The target was a KEOPS complex subunit from a Candidatus Bathyarchaeota archaeon.

Target sequence, possibly one domain of the protein: MIYSPVKAIFKIIYSNIEVAKLVFDSIQPDNTNLPPYIEVQSTIRNNVLMFKIKSWKKLGSLFYAIDDLLQCISSIEKVKAITNDLNS

Starting nanobody, numbered sequentially along the chain: QVKLQESGGGLVQPGGSLRLSCASSVPLSSIRYMGWYRQAPGKQRELVAGISRGGHIVYADSVKGRFTISRDDAKNTVFLQMNSLTTEDTAVYYCNALTLRGFRGGLYWGQGTQVTVSS

Co-folded model of the target and the binder:
């Protein structure tokens, strides 16, 4: 039996397209660096960076992956509230 | 375990130049991102310049045209050439690195080097 994954999608909009490109290039996940139950897809369009994260395990593992990603983004670009508009 | 060592800070007159170095204990080919950050007294840490493994570079608006980030893979070192310095550039400068090892498990910071611009 195959279960549907839990998913999260979020956007980051930068005022500077070059910052968006730097973050996108720096944060691209490597296949060898993710647990097999986590999938991250990322896309960029101009100054907008979008991430889609799936977990084939419990919701807690999805949260852990999101937090990990956001900490890495924050280390490159000082961002305190990237995720506060996920419900729009 | 990655160690980052900043050097090249010091006291300089306005209009002067400094070159900061951030030496890495691992090959730069295993690092996906390195950045220079600074923190002045009473202020939050801010990005000065960043460079990705793919060669994308970003500068803060306040340093654009005056500062240049570069890397030397043979020396495992990233540099920040700082020209036309002003008193507003006075801060502790930090480097960081994000390695290929994973998101959070691959984030490292140096201890910082002081830059003081004063007449």
């Amino acid at each position: 039996m195959i279960y549907s994954p839990v998913k999260a999608i979020f956007k980051i909009i930068y005022s500077n397209i070059e910052v968006a490109k730097l973050v996108f290039d720096s944060i691209q996940p490597d296949n060898t660096n993710l647990p097999p139950y986590i999938e991250v897809q990322s896309t960029i369009r101009n100054n907008v960076l979008m991430f889609k994260i799936k977990s084939w395990k419990k919701l807690g593992s999805l949260f852990y992956a999101i937090d990990d990603l956001l900490q890495c983004i924050s280390s490159i670009e000082k961002v305190k509230a990237i995720t506060n508009d996920l419900n729009s | 375990q990655v160690k980052l060592q900043e050097s090249g800070g010091g006291l300089v007159q306005p209009g002067g130049s400094l070159r900061l170095s951030c030496a890495s204990s691992v090959p730069l080919s295993s690092i996906r991102y390195m950045g220079w950050y600074r923190q002045a007294p009473g202020k939050q840490r801010e990005l000065v310049a960043g460079i990705s493994r793919g060669g994308h570079i970003v500068y803060a608006d306040s340093v654009k045209g005056r500062f240049t980030i570069s890397r030397d893979d043979a020396k495992n070192t990233v540099f920040l050439q700082m020209n036309s310095l002003t008193t507003e550039d006075t801060a502790v400068y930090y480097c960081n690195a994000l390695t290929l090892r994973g998101f959070r498990g691959g984030l490292y910071w140096g201890q910082g080097t002081q830059v003081t611009v004063s007449s």

All structures here were computed, and the outcomes reflect predictions about the interface rather than measured affinities.

The first round made the nanobody edits R32K and L98F. In CDR1, R32 had rested on target S26, hydrogen-bonded to the backbone of Q28 and formed a salt bridge with D30, while L98 in CDR3 lay against target C72. The pair was predicted to impair binding, and the starting design remained the parent sequence. The variant could not be placed reliably on the target. Lysine keeps the charge but offers fewer hydrogen bonds than arginine, and phenylalanine is bulkier than leucine, so either could have been responsible.

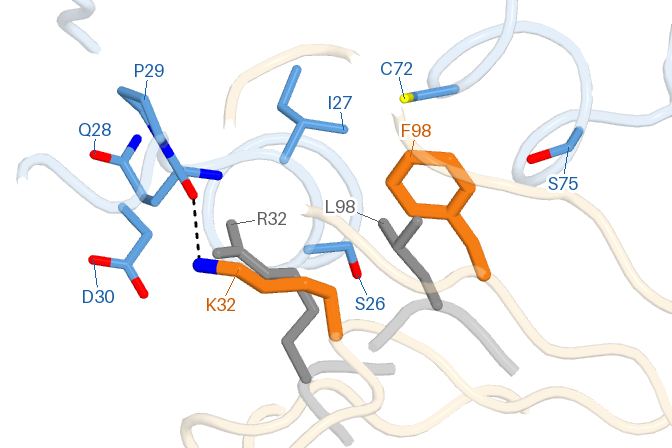
R32K and L98F near target S26, Q28, D30 and C72, with old side chains gray, new ones orange and target residues blue. Only one of the repeated predictions is pictured each time, with dashes for its possible hydrogen bonds; only those that persist from model to model count as bonds in the text.

Round two combined Y33F in CDR1 with I51W in CDR2. Y33 had sat against target L22, S26 and I76, whereas I51 only grazed L22. By the model, this variant was less likely to bind, and it was set aside with no dependable binding geometry. One edit removed just a hydroxyl and the other added a large double ring, which made tryptophan the more natural suspect, though the round did not separate them.

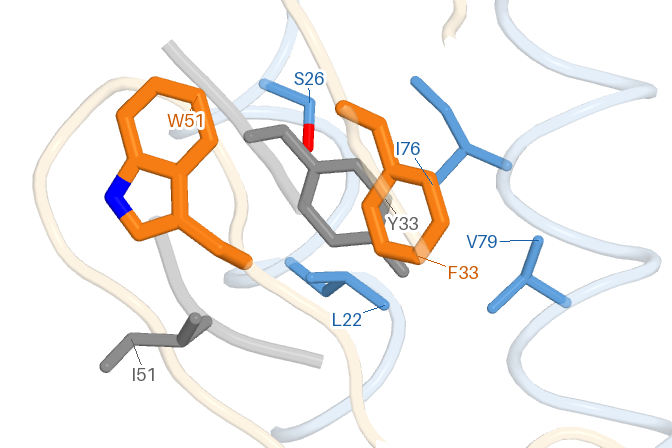
Y33F and I51W beside target L22, S26, I76 and V79.

Next came R53M in CDR2 and N96T in CDR3. R53 had only brushed target D25, and N96 had hydrogen-bonded to the backbone of target S75. These edits were expected to hurt and were dropped. With the complex uncertain, any reason was tentative: methionine removed a positive charge near an aspartate, and the shorter threonine may have been unable to reach the target backbone.

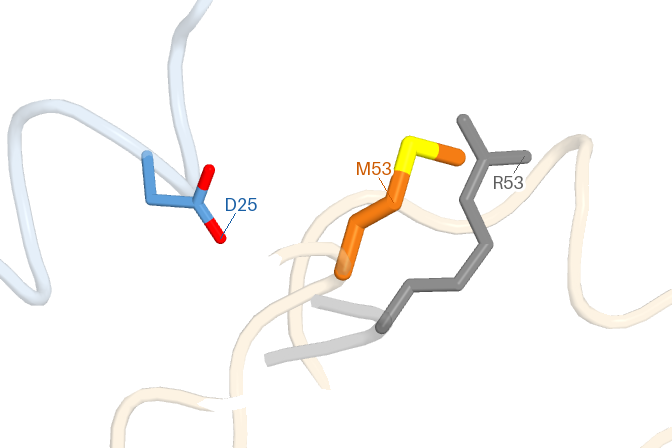
R53M next to target D25.

Round four changed two CDR3 residues, with L100S and R104L. L100 had skimmed target D30 and N33, and R104 had used its backbone to hydrogen-bond to target D68. Predicted binding was essentially unchanged, so the parent sequence stayed. S100 skimmed the same residues, and L104 made no consistent contact. The salt bridge from binder R32 to target D30 also disappeared, as did the hydrogen bond from framework Q44 to target K78. These polar links seemed dispensable, perhaps because water could satisfy the same groups.

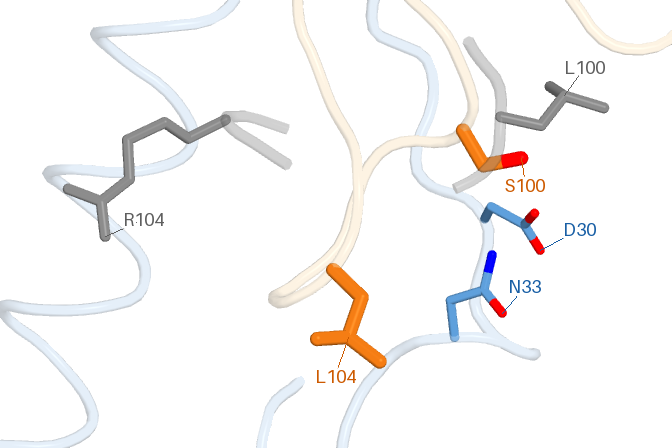
An overlay of L100S and R104L near target D30 and N33.

In round five, L98T accompanied L100S, replacing the leucine against target C72 and the one at the edge of D30 and N33. The model judged binding less likely and found no convincing arrangement, so neither edit was kept. Because L100S had been tolerated in the previous pair, suspicion fell on L98T, whose small, polar side chain probably covered the target helix less well.

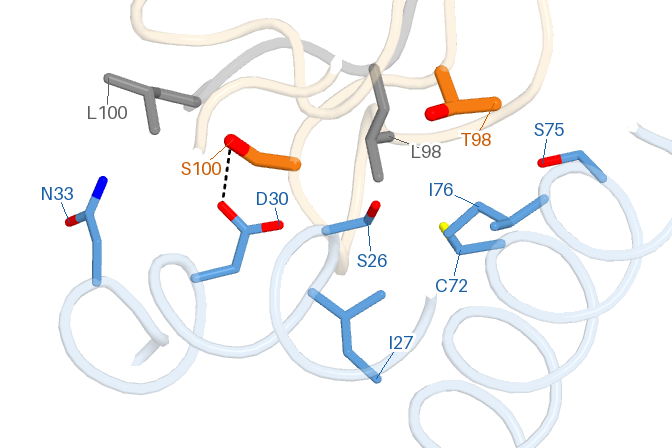
L98T and L100S with target D30, N33, C72 and I76.

Round six paired S52Q with R104M. S52 in CDR2 had nestled against target D25 and hydrogen-bonded to it, while the backbone of R104 bonded to target D68. The combination was predicted to diminish binding and was discarded, its position on the target unresolved. Position 104 had already accepted a nonpolar residue, which pointed toward S52Q. Glutamine can also form hydrogen bonds, but it may have been too long for a gap that suited serine.

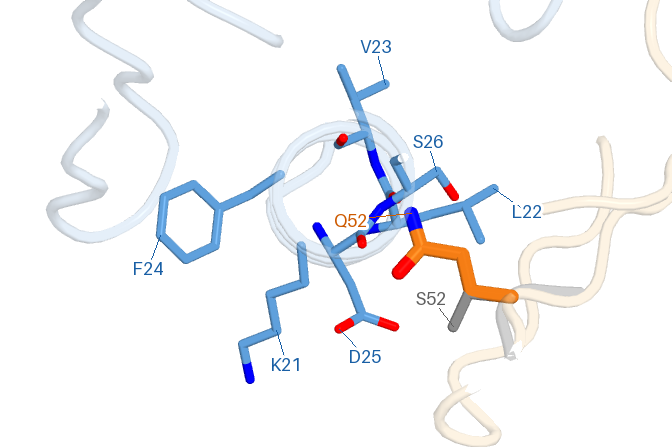
S52Q in an overlay with the target stretch from K21 to S26, including D25.

The seventh round introduced G50F in CDR2 and F103Y in CDR3. G50 had made only glancing contact with target L22, and F103 had leaned on target D68 and L69. The edits were expected to hurt, and the parent sequence was retained. No trustworthy complex emerged. A ring in place of glycine could have caused crowding, or the added hydroxyl at 103 could have lacked a partner.

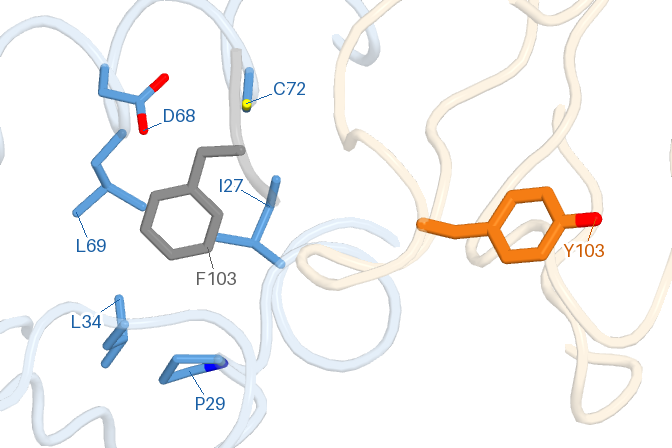
F103Y overlaid near target P29, L34, D68 and L69.

G54R and R101Y followed in round eight. The backbone of G54 in CDR2 had hydrogen-bonded to target D25, and R101 in CDR3 lay just within reach of target N33. This variant was less likely to bind, by the model, and was abandoned without a well-defined placement. Arginine near an aspartate might look attractive, but glycine allows backbone angles that other residues resist. That may have mattered here, as may the loss of arginine at 101.

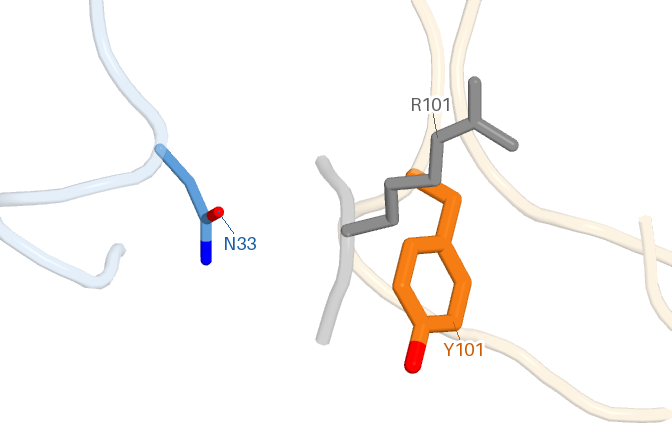
R101Y in an overlay beside target N33.

Round nine applied L98Y and F103D to the CDR3 residues that lay against target C72 and against D68 and L69, respectively. Impaired binding was predicted, and both edits were left behind. The docking was too uncertain to read. Aspartate at 103 would have put a negative charge beside target D68 and given up nonpolar contact with L69, while tyrosine may have been too large at 98.

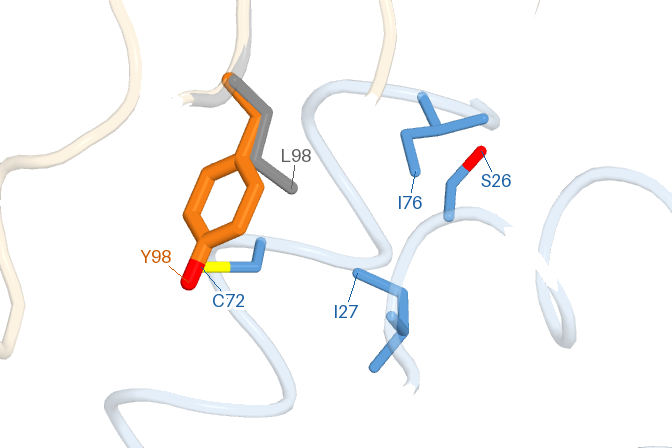
L98Y overlaid among target S26, I27, C72 and I76.

Round ten brought Y33F together with V58A. Y33 had contacted target L22, S26 and I76, and V58 in CDR2 had rested on the helical target residues E18, V19 and L22. The pair was predicted to boost binding greatly, and the variant became the parent sequence.

F33 and A58 kept the same neighbors as their predecessors, while binder R32 lost its salt bridge to target D30 and binder G54 its backbone bond to target D25. The contacts therefore did not explain the gain. Shedding a hydroxyl beside nonpolar residues and trimming the valine may have allowed a closer fit, but neither edit could be credited alone. The round did show that F33, also present in round two, could work in a different context.

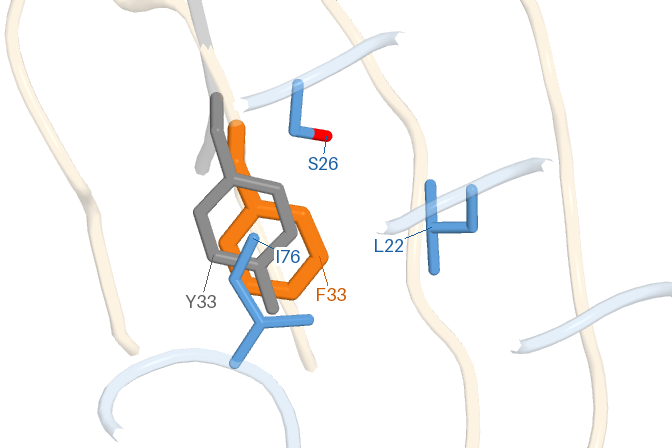
Y33F against target L22, S26 and I76.

The CDR3 edits F103L and L107T made up round eleven. In the new parent sequence, F103 sat among target L34, V40, A65 and D68, and L107 lay on target S75. A large further improvement in binding was predicted, and both edits were carried forward.

L103 settled among target P29, L34, V40, A65 and L69, an entirely nonpolar group, while T107 only brushed S75. Binder R101 now lay against target N33 and hydrogen-bonded to it, and binder G102 formed a backbone-to-backbone hydrogen bond with target D30. In exchange, binder F33 left target S26 and binder R104 lost its backbone bond to target D68. Branched leucine plausibly fitted the pocket better than a flat ring and let the loop settle, although L107T may have contributed.

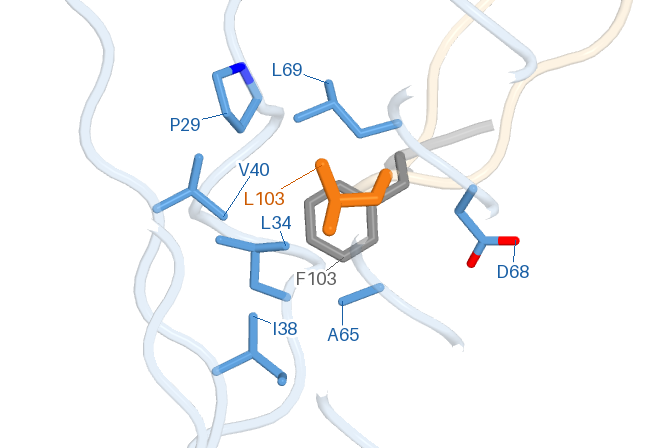
F103L among target P29, L34, V40, A65, D68 and L69.

Round twelve replaced two CDR3 glycines, through G102F and G105R. G102 had been hydrogen-bonded to target D30 through its backbone, and G105 had scarcely met target C72. By the model, the variant was far less likely to bind, and it was rejected. F102 contacted target L34, P35, I38 and A65, and R105 hydrogen-bonded to target Q71. However, the bonding from 102 to D30 was gone, and binder L103 shifted from target L34, V40 and L69 toward P35 and Y64. The new contacts apparently did not repay the displacement of leucine from its pocket.

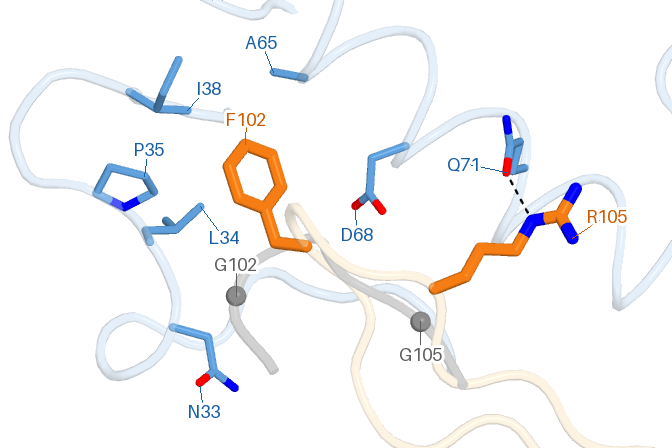
G102F and G105R near target L34, P35, I38, A65 and Q71.

In round thirteen the edits were L98S and T107P. L98 by now rested on target I76, and T107 lightly touched target S75. Binding was predicted to diminish sharply, so the parent sequence stood. S98 only grazed S75, and P107 had no lasting contact. Binder R32 regained its salt bridge to target D30, but the hydrogen bond from binder R101 to target N33 and the backbone pairing of G102 with D30 were lost. A missing nonpolar support at 98 or a restrictive proline at 107 could have unsettled the loop.

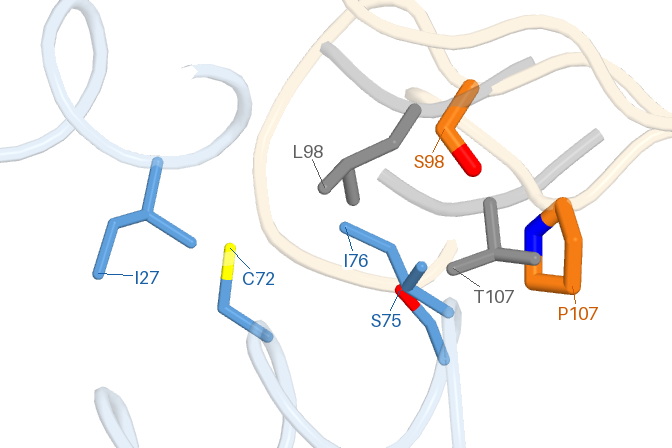
L98S and T107P near target C72, S75 and I76.

Round fourteen joined I57A in CDR2 to R101Y. I57 had been at the fringe of target E18, whereas R101 lay along target N33 and hydrogen-bonded to it. The pair was expected to hurt badly and was not adopted. A57 remained marginal, and Y101 merely skimmed N33. Binder G102 lost its backbone pairing with target D30 and binder L103 left target L69, although binder F33 and R104 recovered their contacts with target S26 and D68. The losses clustered around 101, suggesting that arginine helped hold the loop, though an indirect effect of I57A was possible.

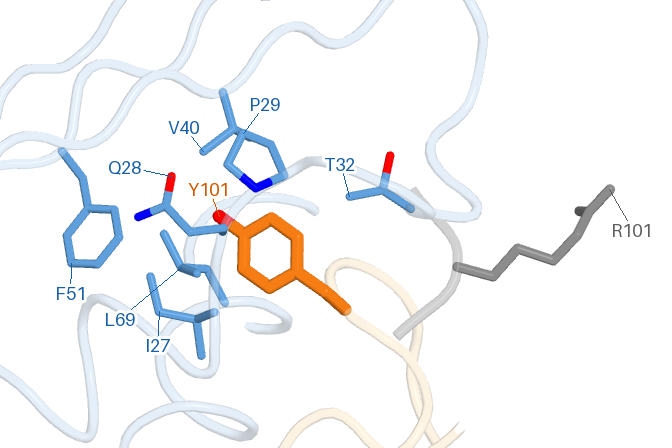
An overlay of R101Y with target I27, Q28, P29 and T32.

G50R and L103W were tried in round fifteen. G50 had grazed target L22, and L103 had filled the pocket lined by target P29, L34, V40, A65 and L69. The model made binding much less likely and gave no credible complex, so the edits were discarded. Tryptophan may have overfilled the pocket, and arginine would have brought bulk and charge toward a nonpolar leucine.

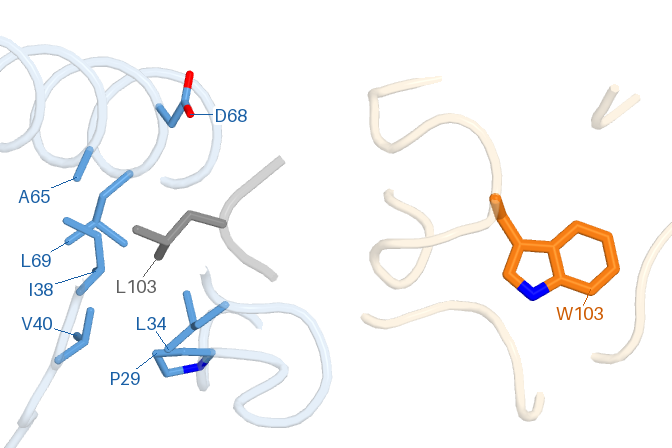
L103W overlaid among target P29, L34, V40, A65 and L69.

Round sixteen used G50I and R101S, changing the glycine near target L22 and the arginine bonded to target N33. They were predicted to impair binding severely, and the parent sequence was kept. The variant's placement was unclear. Serine probably lacked the reach of arginine, and isoleucine, though chemically suited to L22, may not have had room.

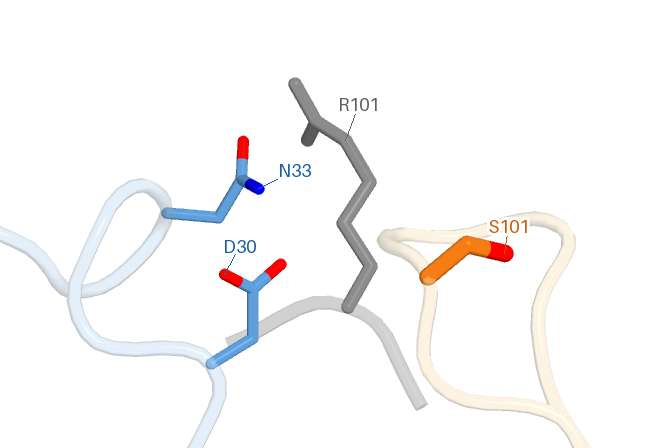
R101S in an overlay with target D30 and N33.

Round seventeen made the edits G50S, at the edge of target L22, and L98V, where leucine had covered target I76. Modest as they looked, they were expected to hurt a great deal and were dropped. Again no reliable structure of the complex resulted. Position 50 may have had no room even for serine, or valine may have been too short at 98. Every replacement at either position had come in a losing pair, but none had been tested alone.

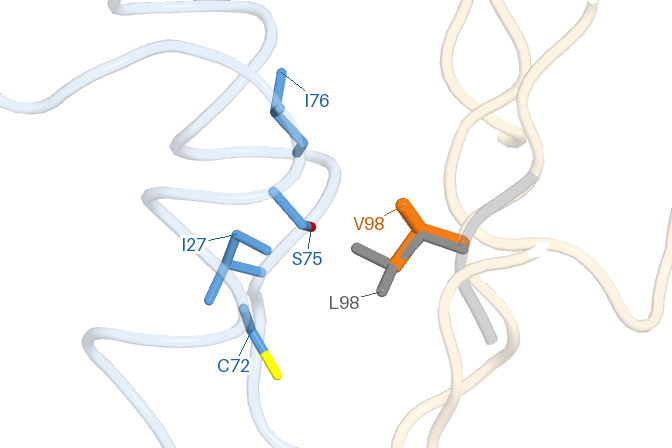
L98V overlaid near target I27, C72, S75 and I76.

Round eighteen combined H56Y and A58V in CDR2. H56 had lain against target D25, and A58 against target E18, V19 and L22. The variant was far less likely to bind, by the model, and was not retained. Its binding geometry could not be established. Restoring valine reversed part of round ten, which fitted a preference for a small residue at 58, but the larger ring at 56 could equally have interfered.

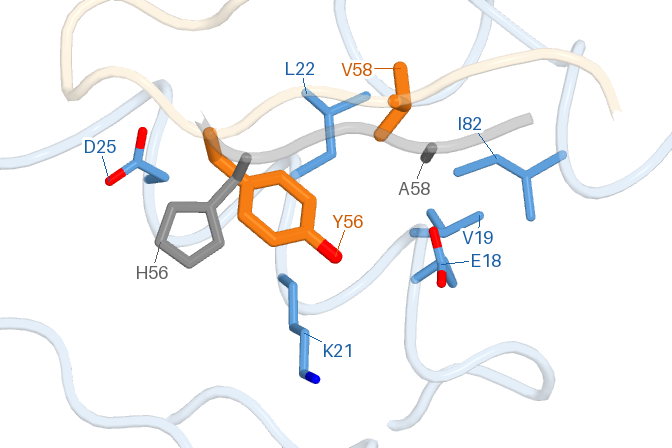
H56Y and A58V beside target E18, V19, L22 and D25.

The best design overall came from round eleven. It carried Y33F, V58A, F103L and L107T, had a confidently modelled interface, and was predicted to bind far better than the starting nanobody.

Final sequence: QVKLQESGGGLVQPGGSLRLSCASSVPLSSIRFMGWYRQAPGKQRELVAGISRGGHIAYADSVKGRFTISRDDAKNTVFLQMNSLTTEDTAVYYCNALTLRGLRGGTYWGQGTQVTVSS

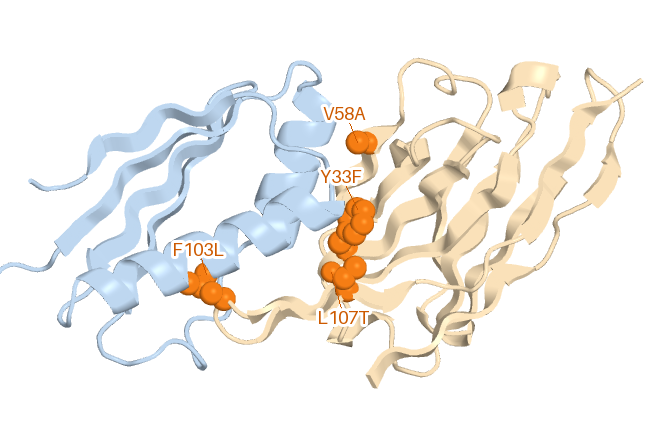
The whole final complex, with the target pale blue, the binder pale orange and the side chains that differ from the start as orange spheres.

For this target, the predictions favored nonpolar side chains of closely matched size. Binder F33 covered target L22 and I76, the small A58 lay on E18, V19 and L22, and L98 met I76. In CDR3, L100 rested on target I27, and L103 occupied the pocket of P29, L34, V40, A65 and L69.

Around these, the favored design placed well-positioned polar groups. Binder S52 and H56 met target D25, R101 held N33, and the backbone of G102 paired with D30. Binder R32 and framework Y37 bonded to the target backbone at Q28 and at S75 and I76, respectively. The backbone of binder Y59 reached target N16, and binder R104 formed a salt bridge with target D68. A salt bridge from R32 to D30 appeared unnecessary.

The predictions argued against replacing the binder's glycines at 50, 54, 102 and 105, enlarging residues 52, 56 or 58, exchanging L98 or R101, and putting a bulky ring or a negative charge at 103. Because all edits came in pairs, these cautions were inferences about individual positions. Across the rounds, the model seemed to favor a snug fit that preserved the seating of CDR3 over larger side chains that added contacts.